The site on this Lrp/AsnC family transcriptional regulator from Streptomyces umbrinus poses a mixed chemical problem. A helix sets nonpolar side chains beside a histidine and a lysine, an aspartate sits in the following loop, and an adjacent strand offers backbone groups for hydrogen bonding. The binder, a nanobody, has to accommodate all of these within one small area. All structures and binding effects described here are computed, and none has been measured.

Target sequence: MAVEDALKPFSRRVDPAALGYGLVAFMSLTMSQAEPESVHEGLLALPEVVEVHYTTGDADLLAHVVAMDTTDLHRITKAILAIDGVDRTSTAISLAEVIPYRPRSLLHRLANG

Starting nanobody sequence: EVQVVESGGGLVQPGGSLRLSCAASGFTFSSDDLEIAWYRQAPGNQHERVAIIDEDGDALYPDSVKGRFTISRDNAKNTGYLQMNSLKSEDTAVYYCARELFDPAQFDGQWYWGQGTQVTVSS

Predicted structure:
Amino acid sequence: MAVEDALKPFSRRVDPAALGYGLVAFMSLTMSQAEPESVHEGLLALPEVVEVHYTTGDADLLAHVVAMDTTDLHRITKAILAIDGVDRTSTAISLAEVIPYRPRSLLHRLANG
Amino acid sequence: EVQVVESGGGLVQPGGSLRLSCAASGFTFSSDDLEIAWYRQAPGNQHERVAIIDEDGDALYPDSVKGRFTISRDNAKNTGYLQMNSLKSEDTAVYYCARELFDPAQFDGQWYWGQGTQVTVSS
């Protein structure tokens, strides 16, 4: 596999903390009703929601959220709850990044066998 | 335990008015972090949010009811209201109140729903 074909766009490597978003939270979302499109569109309208995954388990979605501080996180949380179709949020605030995102370790393993 | 109870539904003629009430217990309305929303559902249709009001009293409405419906709140009574004027046959539905509880210590949020109150606009 060519390494260039596996590379993601530059924007995925920008550190939100360098942009002033130094607080990281992981939010589990439960949808109550409505079409997934309305929830998807509402989440897309929030730039502080940097990625979202469908998950197995008790919640429907897991969102990676960045904020400037806890007051900002509160505003973002209320904005998410105001999206038609979002019933519940559960938040885990990241206290420290213990292991950073590091796919290079996988590339190194594959290249050296 | 959190409870949400709607009241004020009934039968009304086209062009008439009705005021729905949304009483809540098991949490304090005075926290001012709570939002209140009203939804409706007619048989065979999906839920439609017809009003939402935040802690500052700022309200949003869809075009289908804007200018006819007014959401309000009385924090001292822990009660929300939906004033429905100029009612039309298409407003016939079960109306549900939803109340938000947010826990700032855990940053967890949840909507609590009532069981609904029937509004029928006869033509």

Numbering runs sequentially along each chain and follows no antibody scheme. In the starting model, binder residues 107 to 111, in the CDR3 loop, lie along the target strand, while other CDR and framework residues meet the helix and loop. Each round tests one mutation against the parent sequence, meaning the best design up to that point.

The first round, G109A, is disfavored by the calculation. In the parent sequence, Gly109 of CDR3 hydrogen-bonds backbone to backbone with target Thr89. With alanine there, the complex cannot be modelled reliably. A plausible inference is that the chains approach too closely to admit even a methyl group, or that the loop needs a conformation most accessible to glycine.

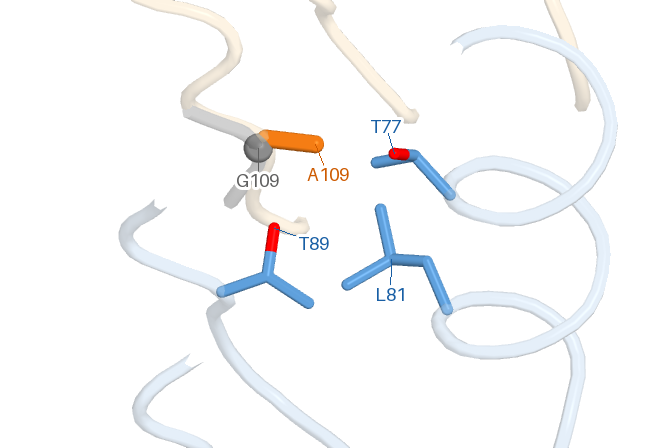
G109A is shown with the old residue in gray, the new side chain in orange, and target Thr77, Leu81 and Thr89 in blue. Each close-up shows one of several predicted models, with close polar atoms joined by dashes; a bond that most other predictions lack is treated as absent in the text.

In round 2, D108E is predicted to impair binding. Asp108 of CDR3 rests against target Ser90 and hydrogen-bonds to the backbone of target Thr91. Glutamate keeps the charge but adds a methylene, which may carry the carboxylate past its partner. The variant yields no dependable structure against which to check this idea.

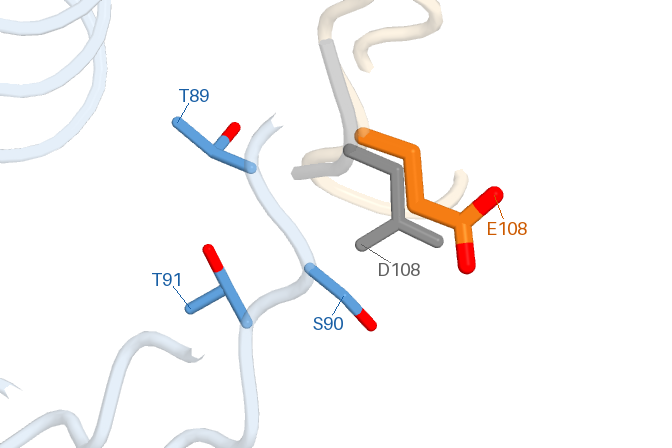
D108E is shown beside target Thr89, Ser90 and Thr91.

Predicted affinity rises with E100L in round 3. Both the old and new side chains at this CDR3 position contact target Leu81, but leucine offers a hydrocarbon surface and probably avoids the cost of partly burying a charge. The gain comes even though framework Tyr39 loses its hydrogen bond to target Asp84 and framework Arg49 no longer leans on that residue. E100L enters the parent sequence.

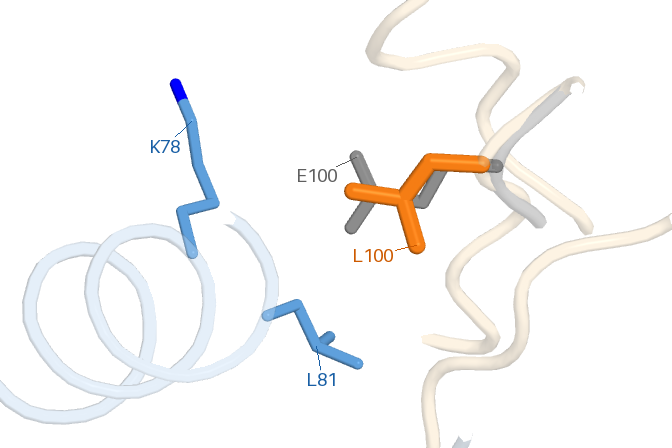
E100L is shown with target Lys78 and Leu81.

L100H, in round 4, comes out far behind in the prediction. It replaces the leucine that meets target Leu81 with a polar, rigid ring, and no trustworthy binding mode emerges. Together with the glutamate result, this suggests that polar groups are poorly suited to this patch of the helix.

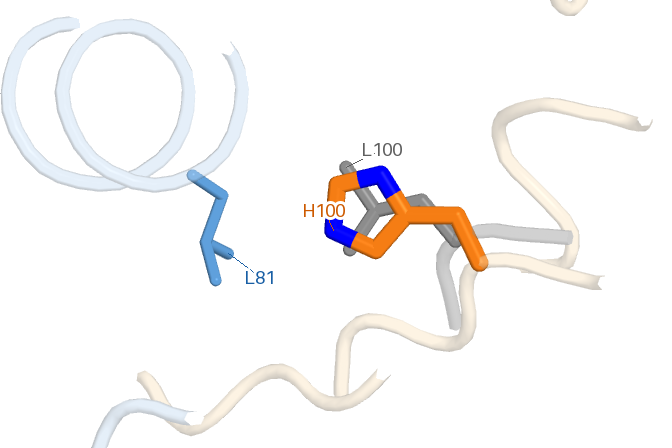
L100H is shown next to target Leu81.

In round 5, predicted affinity falls sharply with G109W. The largest side chain now occupies the point where the binder's glycine pairs with the backbone of target Thr89, and the calculation cannot place the nanobody with any certainty. The result is consistent with a lack of room along the strand.

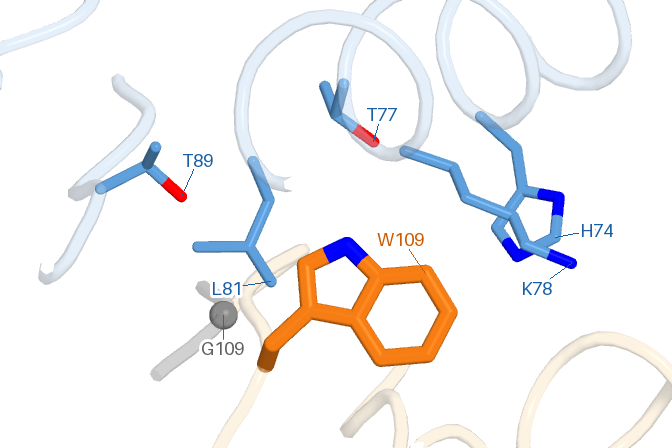
G109W is shown among target His74, Thr77, Lys78, Leu81 and Thr89.

D108S leaves predicted affinity about the same in round 6. Serine gives up the contact with target Ser90 but still hydrogen-bonds to the backbone of target Thr91. Since glutamate fares worse here, a short polar side chain seems to matter more than a negative charge. The parent sequence keeps Asp108.

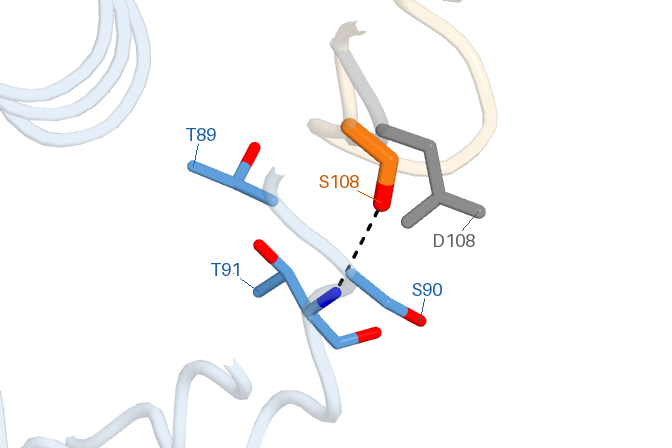
D108S is shown alongside target Thr89, Ser90 and Thr91.

Round 7 tests E55M, which the calculation neither favors nor disfavors. Glu55 of CDR2 forms a salt bridge with target Lys78, whereas methionine finds no lasting partner. The bridge apparently contributes little net benefit, as is common when water competes for both charges. Glu55 is retained.

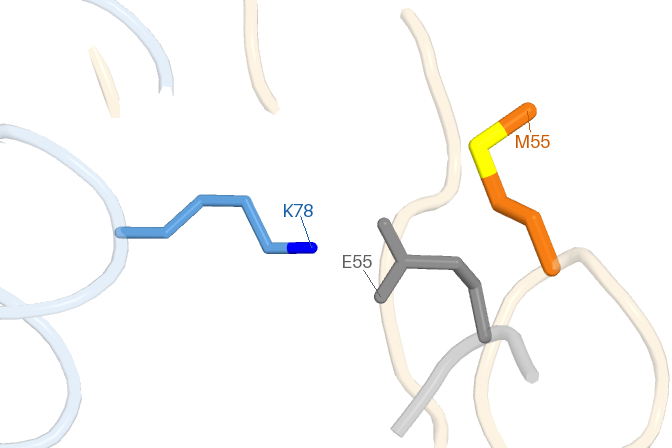
E55M is shown with target Lys78.

With W111V in round 8, predicted affinity is lower. Trp111 of CDR3 hydrogen-bonds to the backbone of target Leu81, and also lies against target Asp87 and pairs with its main chain. Valine preserves the Asp87 interactions and touches Leu81, but it lacks the indole NH and loses the bond to that residue. A new hydrogen bond from binder His47 to target Asp84 and a new contact between binder Leu100 and target Ala82 evidently do not compensate.

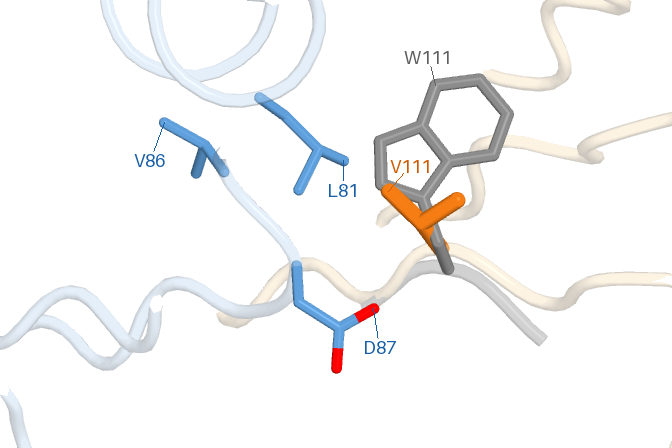
W111V is shown beside target Leu81, Val86 and Asp87.

D56F, in round 9, comes out level with the parent sequence in the prediction and is not adopted. Neither aspartate nor phenylalanine engages the target consistently from this CDR2 position, which probably explains why so large a chemical change has so little effect.

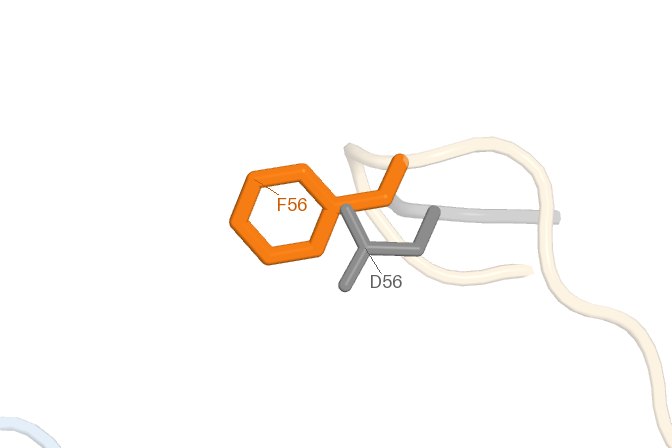
D56F is shown with no target residue near enough to be drawn.

The calculation disfavors L100I in round 10. Isoleucine contacts target Leu81 just as leucine does, so the contacts alone do not explain the difference. Branching closer to the backbone may fit less well, which would mean that position 100 is sensitive to shape as well as polarity.

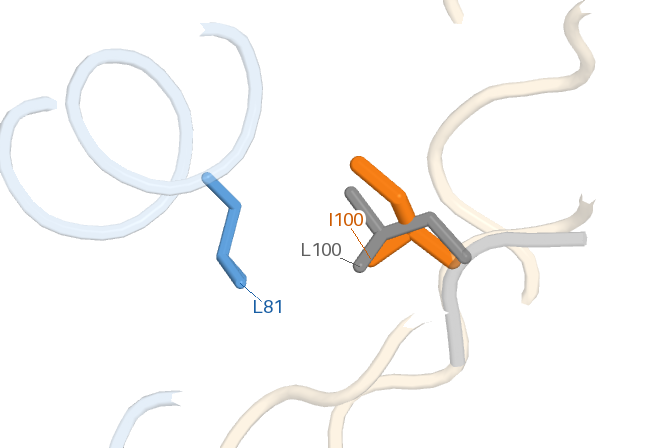
L100I is shown next to target Leu81.

Round 11 repeats G109A, now in the parent sequence carrying Leu100, and predicted affinity is much lower. Glycine's backbone pairing with target Thr89 again gives way to an uncertain model. The mutation at position 100 has therefore not made a methyl group at position 109 acceptable.

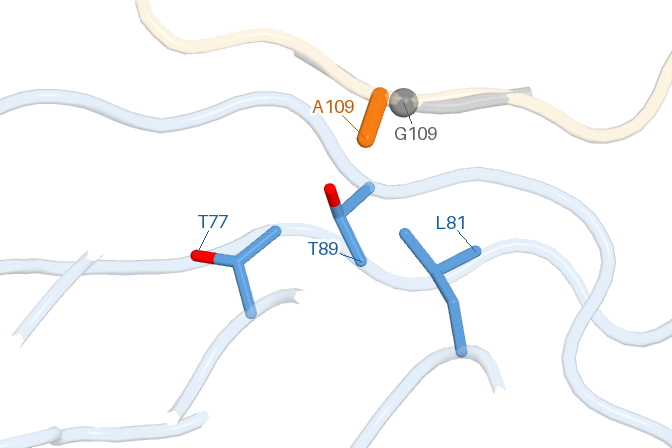
G109A is shown with target Thr77, Leu81 and Thr89.

In round 12, E35F is strongly favored by the calculation. The binder's Glu35, in CDR1, only grazes target Ala82, whereas phenylalanine settles against both Ala82 and Lys78 of the target helix. An aromatic ring plausibly suits the alanine methyl and the hydrocarbon stem of the lysine. Elsewhere, binder Tyr39 and Arg49 regain their interactions with target Asp84, and binder Ile52 picks up a contact with target Ala82, so part of the benefit may be indirect. E35F is carried forward with E100L.

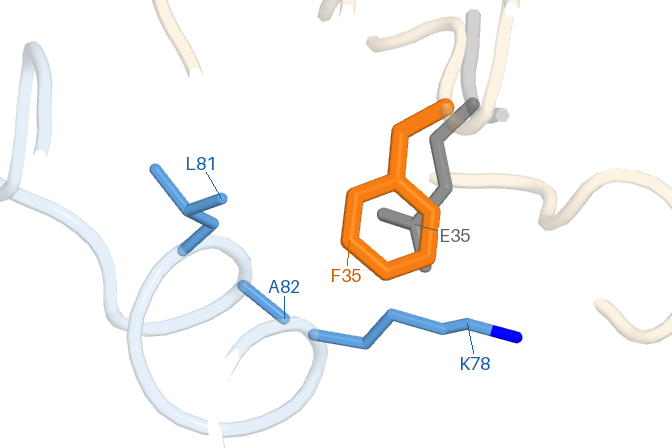
E35F is shown with target Lys78, Leu81 and Ala82.

W111Q is predicted to impair binding severely in round 13. In the current parent sequence, Trp111 hydrogen-bonds to the backbones of target Leu81 and Val86. Glutamine keeps the Val86 bond and the interactions with target Asp87 but loses the Leu81 bond, and binder Ile52 parts from target Ala82. Valine lacks the same bond, suggesting that it, the bulk of the indole, or both underlie the preference for tryptophan.

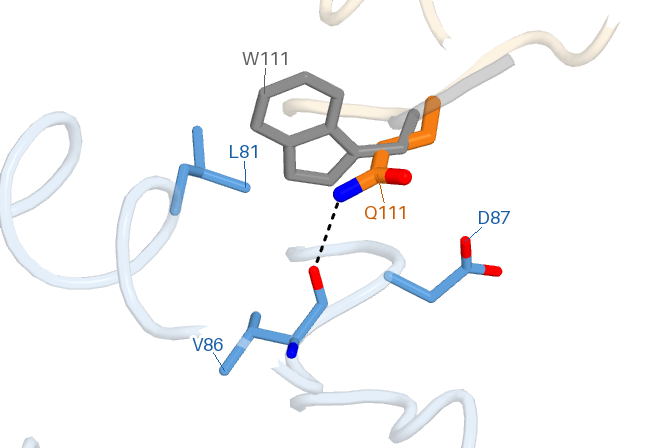
W111Q is shown alongside target Leu81, Val86 and Asp87.

Predicted affinity is essentially unchanged by Q110H in round 14. Histidine lies against target Arg88 much as the CDR3 glutamine does, so this contact appears to accept either polar side chain. Gln110 stays in the parent sequence.

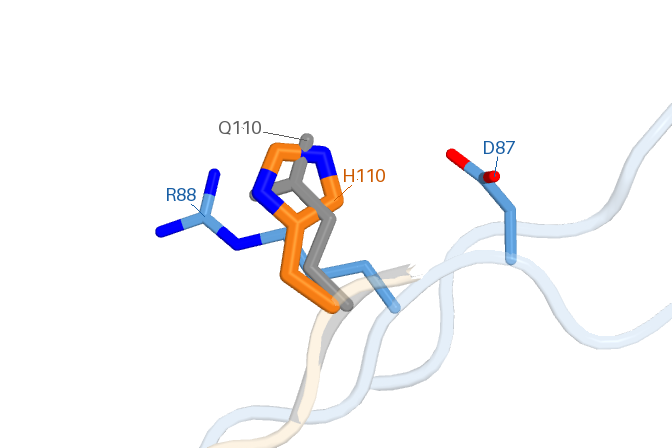
Q110H is shown beside target Asp87 and Arg88.

F102Y comes out ahead in the prediction in round 15. Phe102 of CDR3 sits against target His74 and Thr77. Tyrosine keeps those contacts, adds a hydrogen bond to His74, and also reaches target Lys78 and Leu81, while framework Trp113 gains a hydrogen bond to target Asp87. The added hydroxyl likely helps by giving the histidine a polar partner without sacrificing the ring. F102Y joins the parent sequence.

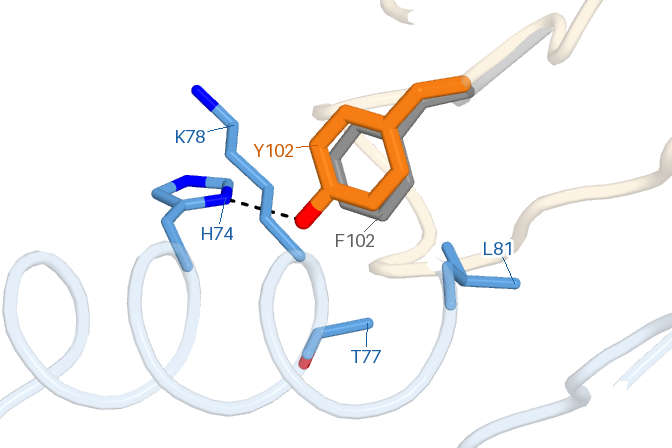
F102Y is shown among target His74, Thr77, Lys78 and Leu81.

In round 16, F35W makes no appreciable difference to predicted binding. Binder Phe35 now touches target Lys78, Leu81 and Ala82, and tryptophan keeps all but Leu81. Contacts of binder Ile52 with target Ala82 and of binder Asp108 with target Ser90 also lapse. Either aromatic ring seems able to cover this patch, and Phe35 is kept.

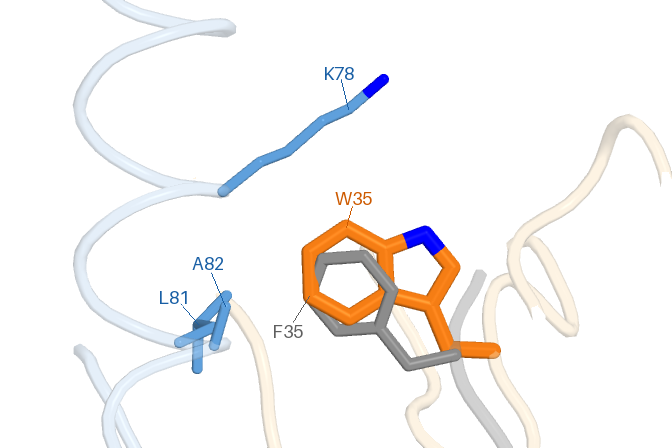
F35W is shown with target Lys78, Leu81 and Ala82.

L34Q, in round 17, is neutral in the calculation and is not carried forward. Leu34 of CDR1 touches target Lys78, while glutamine makes no persistent contact. The loss may cost little because binder Phe35 and Tyr102 also lie against that lysine.

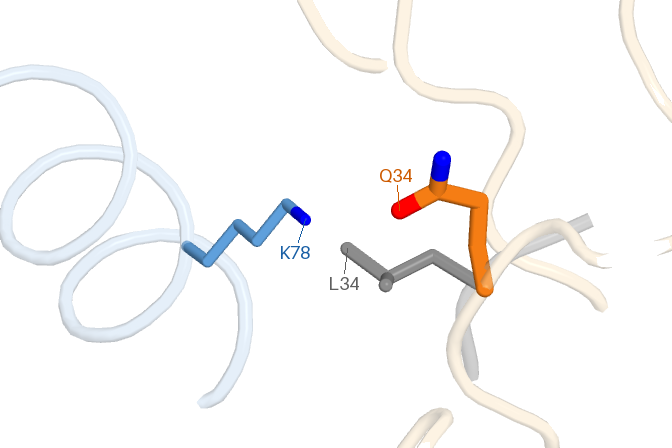
L34Q is shown near target Lys78.

Round 18 introduces G109L, and predicted affinity falls steeply. The nanobody shifts on the target, and residue 109 abandons its backbone hydrogen bonds with target Thr89 to contact His74, Lys78 and Leu81 on the target helix. Binder Trp111 gains packing against target Leu81, but binder Tyr102 loses its hydrogen bond to target His74 and its packing against that residue and target Thr77. As with alanine and tryptophan, a side chain here appears incompatible with the original strand pairing.

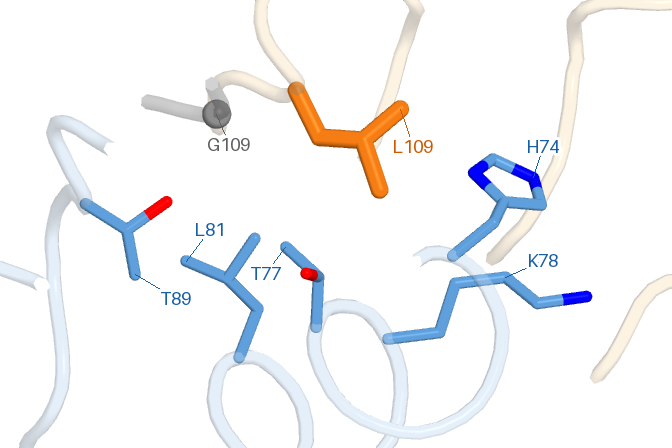
G109L is shown among target His74, Thr77, Lys78, Leu81 and Thr89.

The best design overall is E35F+E100L+F102Y. It comes out far ahead of the starting nanobody in the prediction, and its interface is modelled with confidence.

Final nanobody sequence: EVQVVESGGGLVQPGGSLRLSCAASGFTFSSDDLFIAWYRQAPGNQHERVAIIDEDGDALYPDSVKGRFTISRDNAKNTGYLQMNSLKSEDTAVYYCARLLYDPAQFDGQWYWGQGTQVTVSS

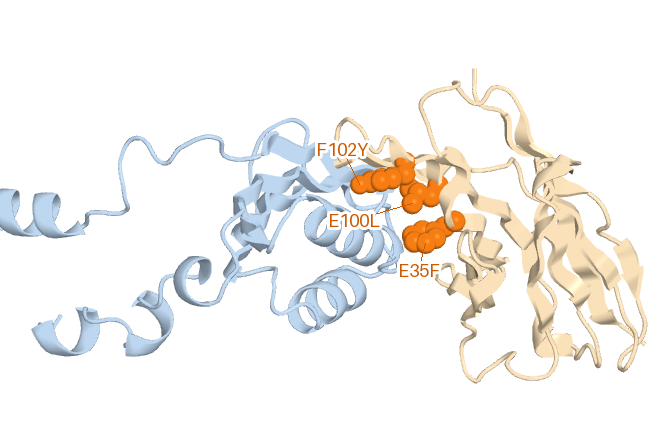
The whole final complex is shown with the target in pale blue, the binder in pale orange, and the side chains that differ from the start as orange spheres.

Against the target helix, the predictions favor nonpolar and aromatic surface. Binder position 35 does best with phenylalanine or tryptophan over target Lys78 and Ala82, and position 100 with leucine against target Leu81. At position 102, tyrosine is preferred, combining ring contacts with a hydrogen bond to target His74.

Along the target strand and the loop before it, the predictions favor close hydrogen bonding to the backbone. This calls for glycine at binder position 109 opposite target Thr89, a short polar residue such as aspartate or serine at 108, and tryptophan at 111. Binder Phe107, which spans helix and strand, also contributes contacts, as do Tyr39, Arg49, Ile52 and Trp113, but their importance is untested. Binder positions 34, 55, 56 and 110 each tolerate the one substitution tried. The changes to avoid, according to the calculation, are adding a side chain at 109, lengthening the acid at 108, placing a polar or beta-branched residue at 100, leaving glutamate at 35, and trading the indole at 111 for a smaller group.